Substitutions in a minibinder against a LysR family regulator

The target is a LysR family transcriptional regulator from Parasutterella excrementihominis.

Target sequence: MDLRSLRFFLAVAENNGVQKAAESLHLTQPNISRTLKALEEELNAQLFVRTARGVEITEEGELLRMRAEEILSLVGKTKAEFIDSKGSELSGEVRIAAGESEGMRNVIRAMSLFKAIIRKLSSQ

Starting minibinder sequence: SEEAKKEIIREAALDWLQEAKKYLKELEEKYKKNPGSESLRKQVEEAIRTVNIAGRAVREVFSQ

Co-folded model of the target and the binder:
């Protein structure tokens, strides 16, 4: 079980279907369906069922949804703490005066990390 | 390994897309409460462009 599996699972839960989840993630249905099937096999559980109203989350799916949200949130907070730790030498007032919203800062941080990873791994 | 490098890159791309979509949702909610704000409208438009850029990055790293 990895972070990708949890992201794909949450996307399906939020969109009530694999196709809409794939569109939301800018991926194909096979990428998501294969990952979800492997996740259900690992957990020995059905996370979704098909009903007359479409795809619905199961009780086991609801448990995983709550835990996946907590896990992904904690990962994001942990990354932020390491970035803030390295940049907090000046003072808390300087950080407040920066004026950026938390959401905007998180986007910039994630983008910067992606670009740094690409630069590092592609040059090897 | 090369497969491990691909997985690291893919995870970072998905994280970027997720943060961009989360931020766009927050801005859209603020704009809904203040639809006359030109500043919020521009921020929503920029956030939409960011989601599209991150989405293209996801597609690219999964196609490799």
């Amino acid at each position: 079980m990895d972070l990708r599996s949890l992201r794909f699972f949450l996307a399906v839960a939020e969109n009530n279907g694999v196709q809409k989840a794939a569109e939301s993630l800018h991926l194909t249905q096979p990428n998501i369906s294969r990952t979800l099937k492997a996740l259900e096999e690992e957990l020995n559980a059905q996370l979704f069922v098909r009903t007359a109203r479409g795809v619905e989350i199961t009780e086991e799916g609801e448990l995983l949804r709550m835990r996946a949200e907590e896990i992904l949130s904690l990962v994001g907070k942990t990354k932020a703490e390491f970035i803030d730790s390295k940049g907090s030498e000046l003072s808390g007032e300087v950080r407040i005066a920066a004026g950026e919203s938390e959401g905007m800062r998180n986007v910039i941080r994630a983008m910067s990390l992606f670009k740094a990873i690409i630069r590092k791994l592609s040059s090897q | 390994s090369e497969e491990a490098k691909k997985e690291i890159i893919r995870e970072a791309a998905l994280d970027w897309l997720q943060e961009a979509k989360k931020y766009l949702k927050e801005l859209e909610e603020k704009y809904k409460k203040n639809p006359g704000s030109e500043s919020l409208r521009k921020q929503v438009e920029e956030a939409i462009r960011t989601v599209n850029i991150a989405g293209r990055a996801v597609r690219e790293v999964f196609s490799q």

Every structure and every effect on binding described here is computed rather than measured.

The first design carries Lys5Ser/Gly55His. Lys5, in the binder's first helix, rests against target Leu121, while Gly55, in its second helix, grazes target His26. Against the starting sequence, predicted binding is far weaker, so the start remains the running best. No reliable binding arrangement emerges, leaving no contacts to show which substitution is responsible.

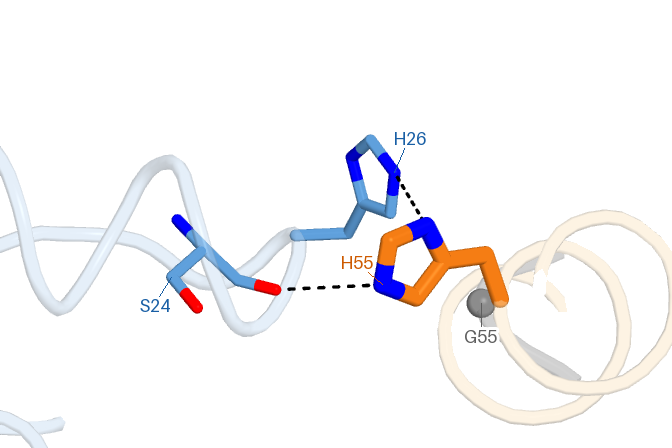
Gly55His near target Ser24 and His26, with the old residue in gray, the new one in orange and the target's residues in blue. In every panel, a dashed line is a polar contact in that particular model; the discussion ignores those that don't recur across predictions.

Ile8Val/Asp15Met changes the first helix, where Ile8 touches target Ile117 and Leu121, and Asp15 forms salt bridges with target Arg7 and Lys79. The modelled interface is plausibly less stable, and the pair is dropped. Both new residues keep the same neighbors, but methionine cannot pair with their positive charges at position 15. The lost salt bridges are a likely cause, although the smaller valine may contribute.

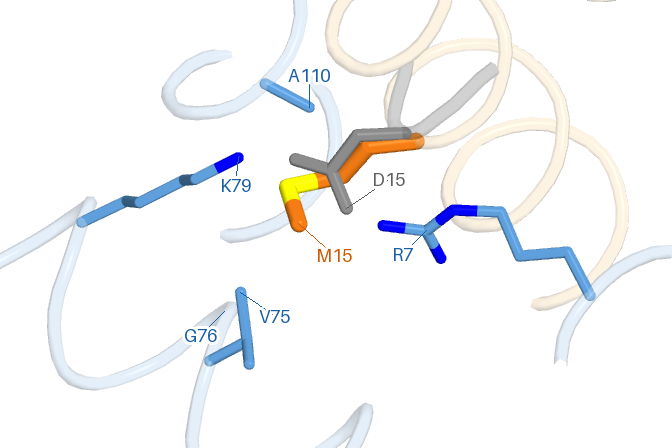
Asp15Met with target residues including Arg7 and Lys79.

Leu14Ile reshapes a first-helix side chain lying against target Arg7 and Phe8. The predicted result for binding is a loss relative to the running best, so leucine stays. Ile14 keeps both partners and adds target Arg4, while binder Gln18 gains target Leu25. These contacts do not explain the loss.

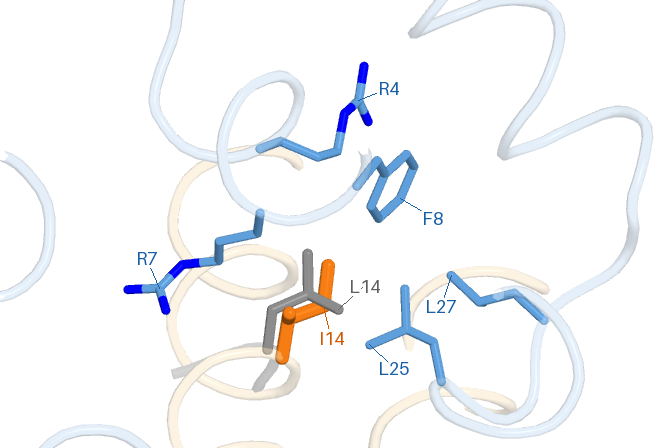
Leu14Ile among target Arg4, Arg7, Phe8, Leu25 and Leu27.

Tyr23Val replaces a first-helix ring that covers target Gly103, Met104 and Val107. Binding drops sharply, per the model, and tyrosine is retained. The variant cannot be placed on the target with confidence. A short, branched side chain may be unable to span this patch.

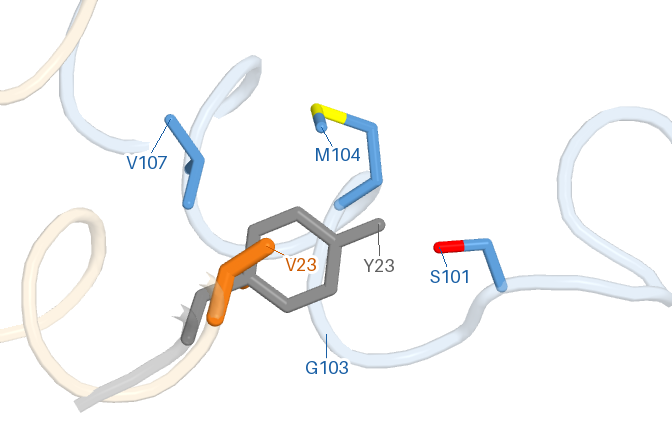
Tyr23Val beside target Ser101, Gly103, Met104 and Val107.

Trp16Phe/Arg59Gln alters both helices. Binder Trp16 sits against target Ala110, Met111 and Phe114, and binder Arg59 against target His26. Checked in silico, the pair looks like a wash and is not kept. Phe16 holds the first two partners but loses target Phe114, and Gln59 still meets target His26. A smaller aromatic ring may suffice at position 16, unless the two substitutions offset each other.

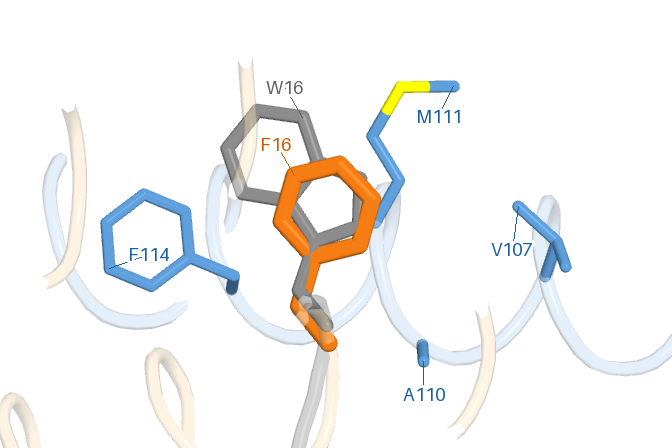
Trp16Phe with target Val107, Ala110, Met111 and Phe114.

Lys21Gln changes a first-helix residue that leans on target Ser24 and hydrogen bonds to its backbone and side chain. Versus the running best, predicted binding is stronger, and this design takes its place. Gln21 keeps only the backbone bond, but nearby binder Gln18 gains a hydrogen bond to the backbone of target Arg7 and packing against target Arg7 and Leu25. The benefit may therefore be indirect, with a shorter, neutral side chain letting its neighbor settle in.

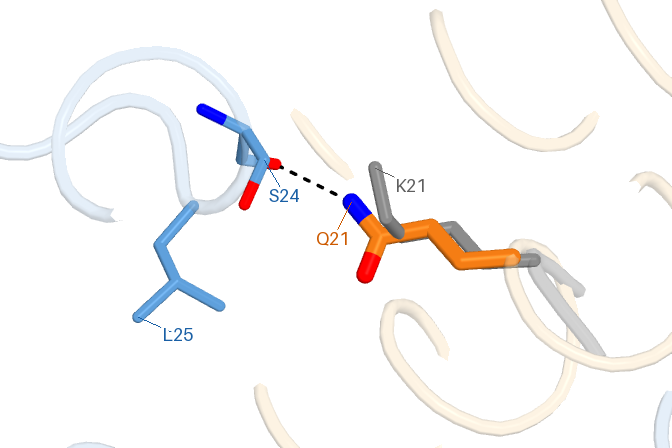
Lys21Gln next to target Ser24 and Leu25.

Leu17Ala trims a side chain in the middle of the first helix that touches target Leu25. The computed interface is plausibly far less stable, so Leu17 remains. The model finds no dependable placement for the variant, suggesting that this leucine-to-leucine contact is a hydrophobic anchor that a methyl group cannot supply.

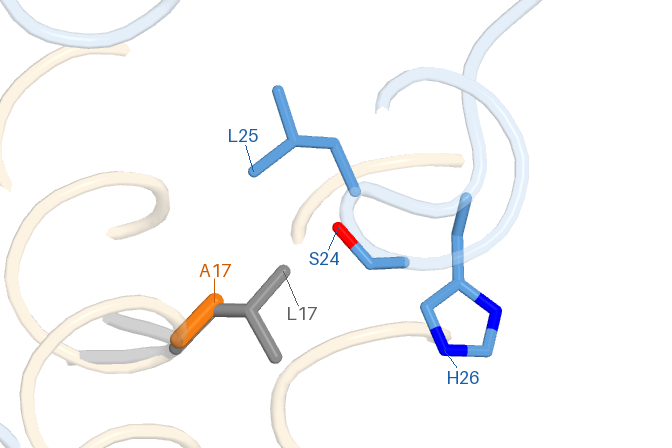
Leu17Ala, laid onto the earlier design's pose, near target Ser24, Leu25 and His26.

Glu7Ser removes a first-helix charge that pairs with target Arg4 but also lies near the negative target Asp2. The prediction for binding is a loss against the running best, and Glu7 is kept. Ser7 makes no lasting target contact, and binder Gln18 loses target Leu25. The salt bridge seems to be worth more than relief from the nearby like charge.

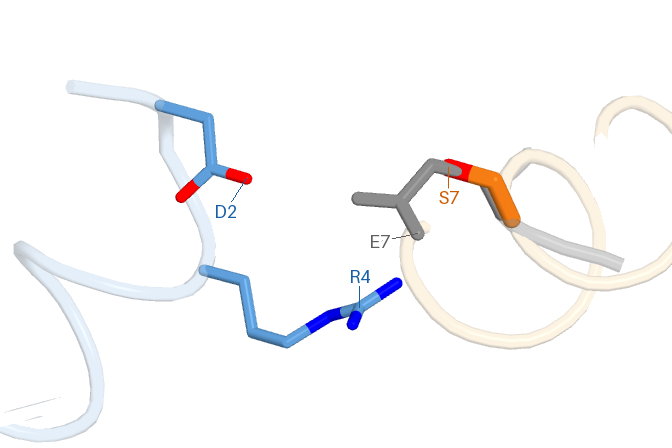
Glu7Ser with target Asp2 and Arg4.

Gln18Tyr/Ala57Ile enlarges one residue in each helix. Binder Gln18 hydrogen bonds to target Arg7 and contacts target Leu25, while binder Ala57 touches target Phe114. Modelled binding rises, making this the running best. Tyr18 now lies against target Leu72, and Ile57 stays on target Phe114, though binder Glu11 and Val61 lose their packing with target Arg7 and Phe114, respectively. Either new side chain could help by burying more hydrophobic surface.

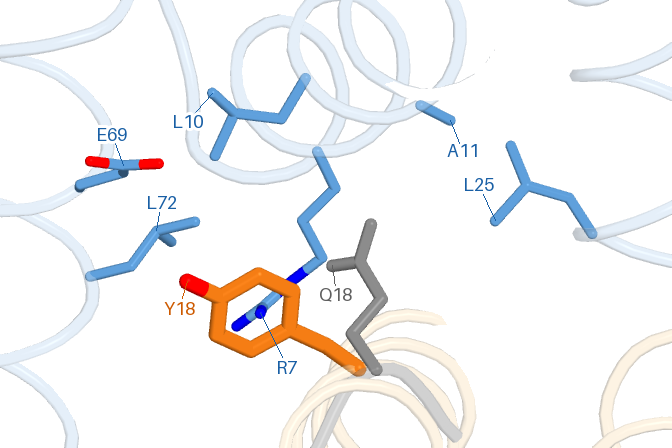
Gln18Tyr among target residues including Arg7, Leu10, Leu25 and Leu72.

Glu11Trp/Ala13Leu adds bulk to the first helix. Binder Glu11 only brushes target Leu3, Arg4 and Arg7 here, and binder Ala13 meets target Phe114. In silico this looks like a major downgrade, and it is discarded. The binder sits differently, with Leu13 still on target Phe114 and Trp11 against target Arg7, Leu72, Val75, Gly76 and Lys79, hydrogen bonding to that leucine's backbone. One or both larger residues may not fit the earlier arrangement, so new contacts need not mean a gain.

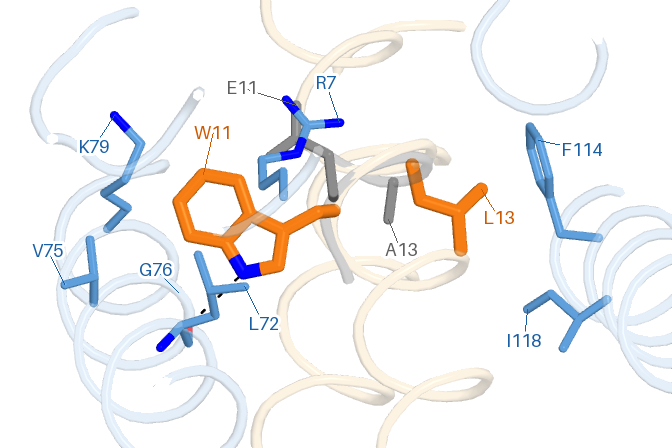
Glu11Trp/Ala13Leu, with the old binder laid onto the new pose, near target residues including Arg7, Leu72, Lys79 and Phe114.

Tyr23Thr/Lys25Arg replaces the ring on target Gly103, Met104 and Val107, along with a first-helix lysine that forms a salt bridge with target Glu14. Compared with the running best, expected binding is much weaker, and neither change is kept. Arg25 preserves the bridge, but Thr23 has no steady partner. Some contacts form elsewhere, while binder Ile8, Trp16 and Glu19 lose target Ile117, Met111 and Asn106, respectively. Given Tyr23Val, the missing ring is the likelier cause.

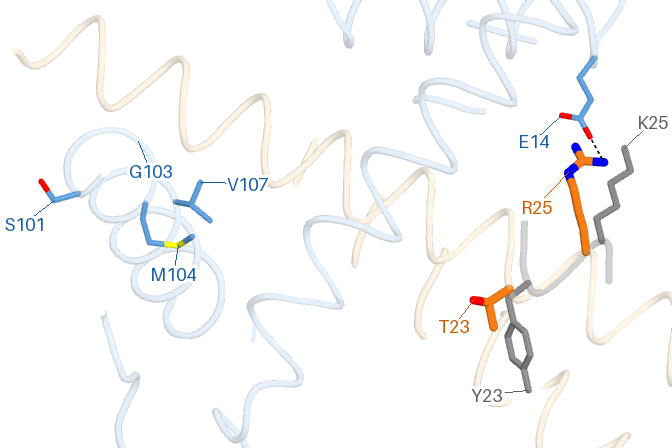
Tyr23Thr/Lys25Arg with target Glu14, Ser101, Gly103, Met104 and Val107.

Arg10Glu/Arg59Gln reverses a first-helix positive charge close to target Arg4 and neutralizes a second-helix residue that skims target His26. The predicted interface is plausibly more stable, and both substitutions join the running best. Glu10 forms a salt bridge with target Arg4 in place of binder Glu7, while Gln59 remains marginal. Binder Asp15, Gln21 and Val61 also regain interactions with target Lys79, Ser24 and Phe114, respectively. Turning repulsion into attraction is a reasonable explanation, but Arg10Glu is not tested alone.

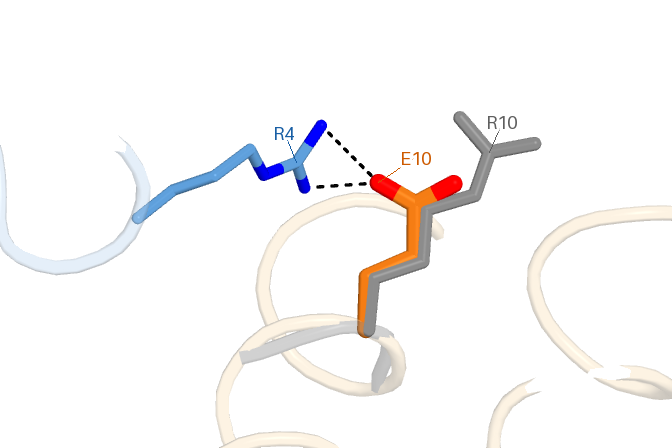
Arg10Glu beside target Arg4.

Tyr18Glu/Ile57Ala changes the binder residues resting on target Leu72 and Phe114, respectively. The computed result for binding is a large loss relative to the running best, which stands. Glu18 trades the leucine contact for a salt bridge with target Arg7, and binder Asp15 stops packing against that arginine. Ala57 still touches target Phe114. The new charge pair apparently cannot make up for reduced hydrophobic bulk at one or both sites.

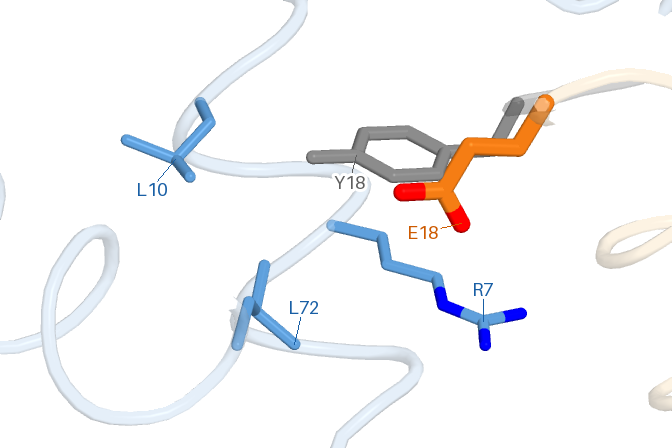
Tyr18Glu with target Arg7, Leu10 and Leu72.

Lys25Arg/Gly55Asp alters the binder lysine paired with target Glu14 and the glycine lightly touching target His26. Binding falls steeply, per the model, and the pair is set aside. Arg25 keeps the salt bridge and Asp55 just reaches target Ser24. Despite some gains elsewhere, binder Glu10, Glu11 and Leu14 lose packing with target Arg4, Leu3 and Phe8, respectively. Position 55 may have little room for a side chain, which would also fit Gly55His, but Arg25 cannot be ruled out.

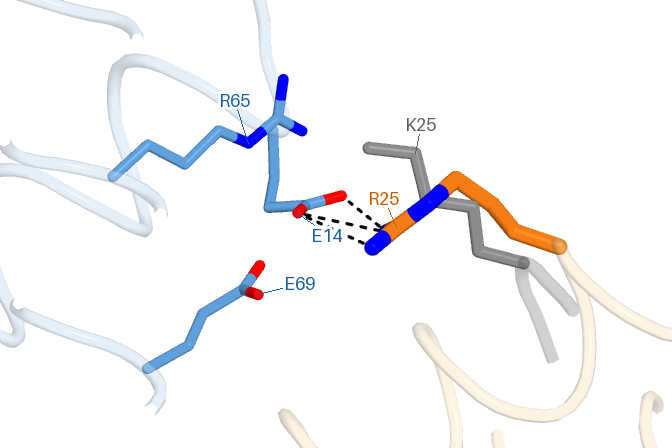
Lys25Arg near target Glu14, Arg65 and Glu69.

Tyr23Phe/Arg56Pro removes the hydroxyl from the ring on target Gly103, Met104 and Val107, and replaces a second-helix arginine at the edge of target His26. Computationally it looks like an even trade, so the running best is unchanged. Phe23 keeps the same partners, suggesting that the ring matters more than its hydroxyl. Pro56 lies against target His26, with no net cost evident for the pair even though proline often disrupts helices.

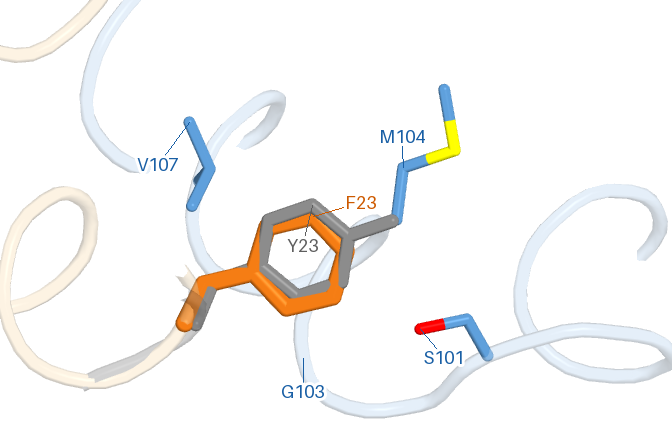
Tyr23Phe beside target Ser101, Gly103, Met104 and Val107.

Glu26Asp shortens a first-helix side chain that scarcely reaches target Gly103. Predicted binding is about equivalent to the running best, and the substitution is not adopted. Asp26 has no persistent target contact, so this position probably contributes little.

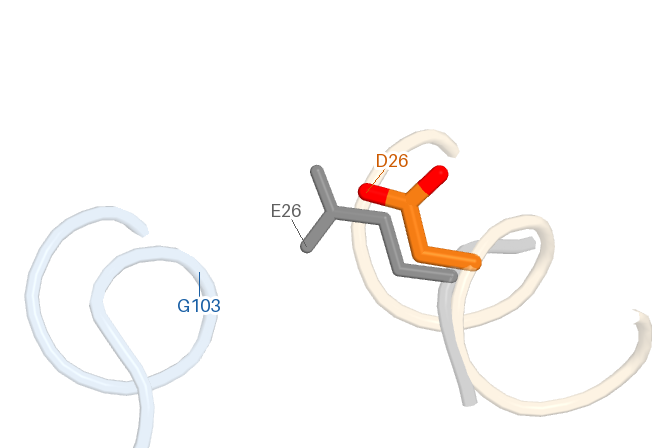
Glu26Asp near target Gly103.

The best design overall carries Arg10Glu/Gln18Tyr/Lys21Gln/Ala57Ile/Arg59Gln. It is predicted to bind far better than the start, with a confidently modelled interface.

Final sequence: SEEAKKEIIEEAALDWLYEAQKYLKELEEKYKKNPGSESLRKQVEEAIRTVNIAGRIVQEVFSQ

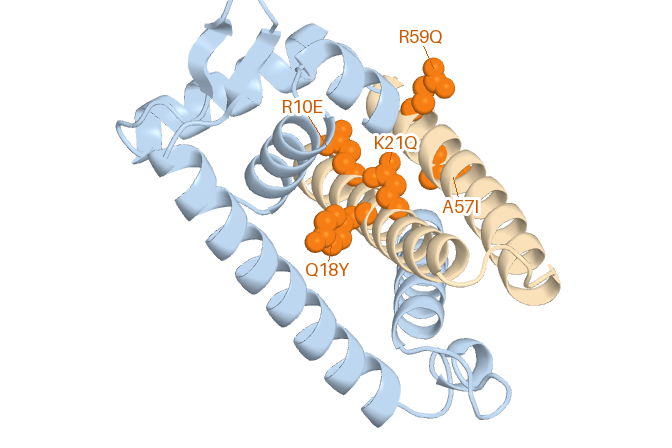
The final complex, with the target in pale blue, the binder in pale orange and the side chains that differ from the start as orange spheres.

The predictions favor a binder whose first helix carries most of the interface. The clearest hydrophobic preferences are leucine at position 17 against target Leu25, an aromatic ring at 23 over target Gly103, Met104 and Val107, and leucine over isoleucine at 14. Binder Ala12, Ala13, Trp16, Ile57 and Val61 surround target Phe114, and phenylalanine appears tolerable at 16. Binder Tyr18, on target Leu72, is favored together with Ile57.

Among polar contacts, the predictions favor acidic residues at binder positions 7, 10, 11 and 15, facing the positive patch of target Arg4, Arg7 and Lys79, although only position 7 is tested alone. They also favor glutamine at 21 for hydrogen bonding to target Ser24. They argue against small side chains at 17 and 23 and, on the less certain evidence of paired substitutions, against added bulk at 11 and 13, glutamate at 18 with alanine at 57, and replacing binder Gly55.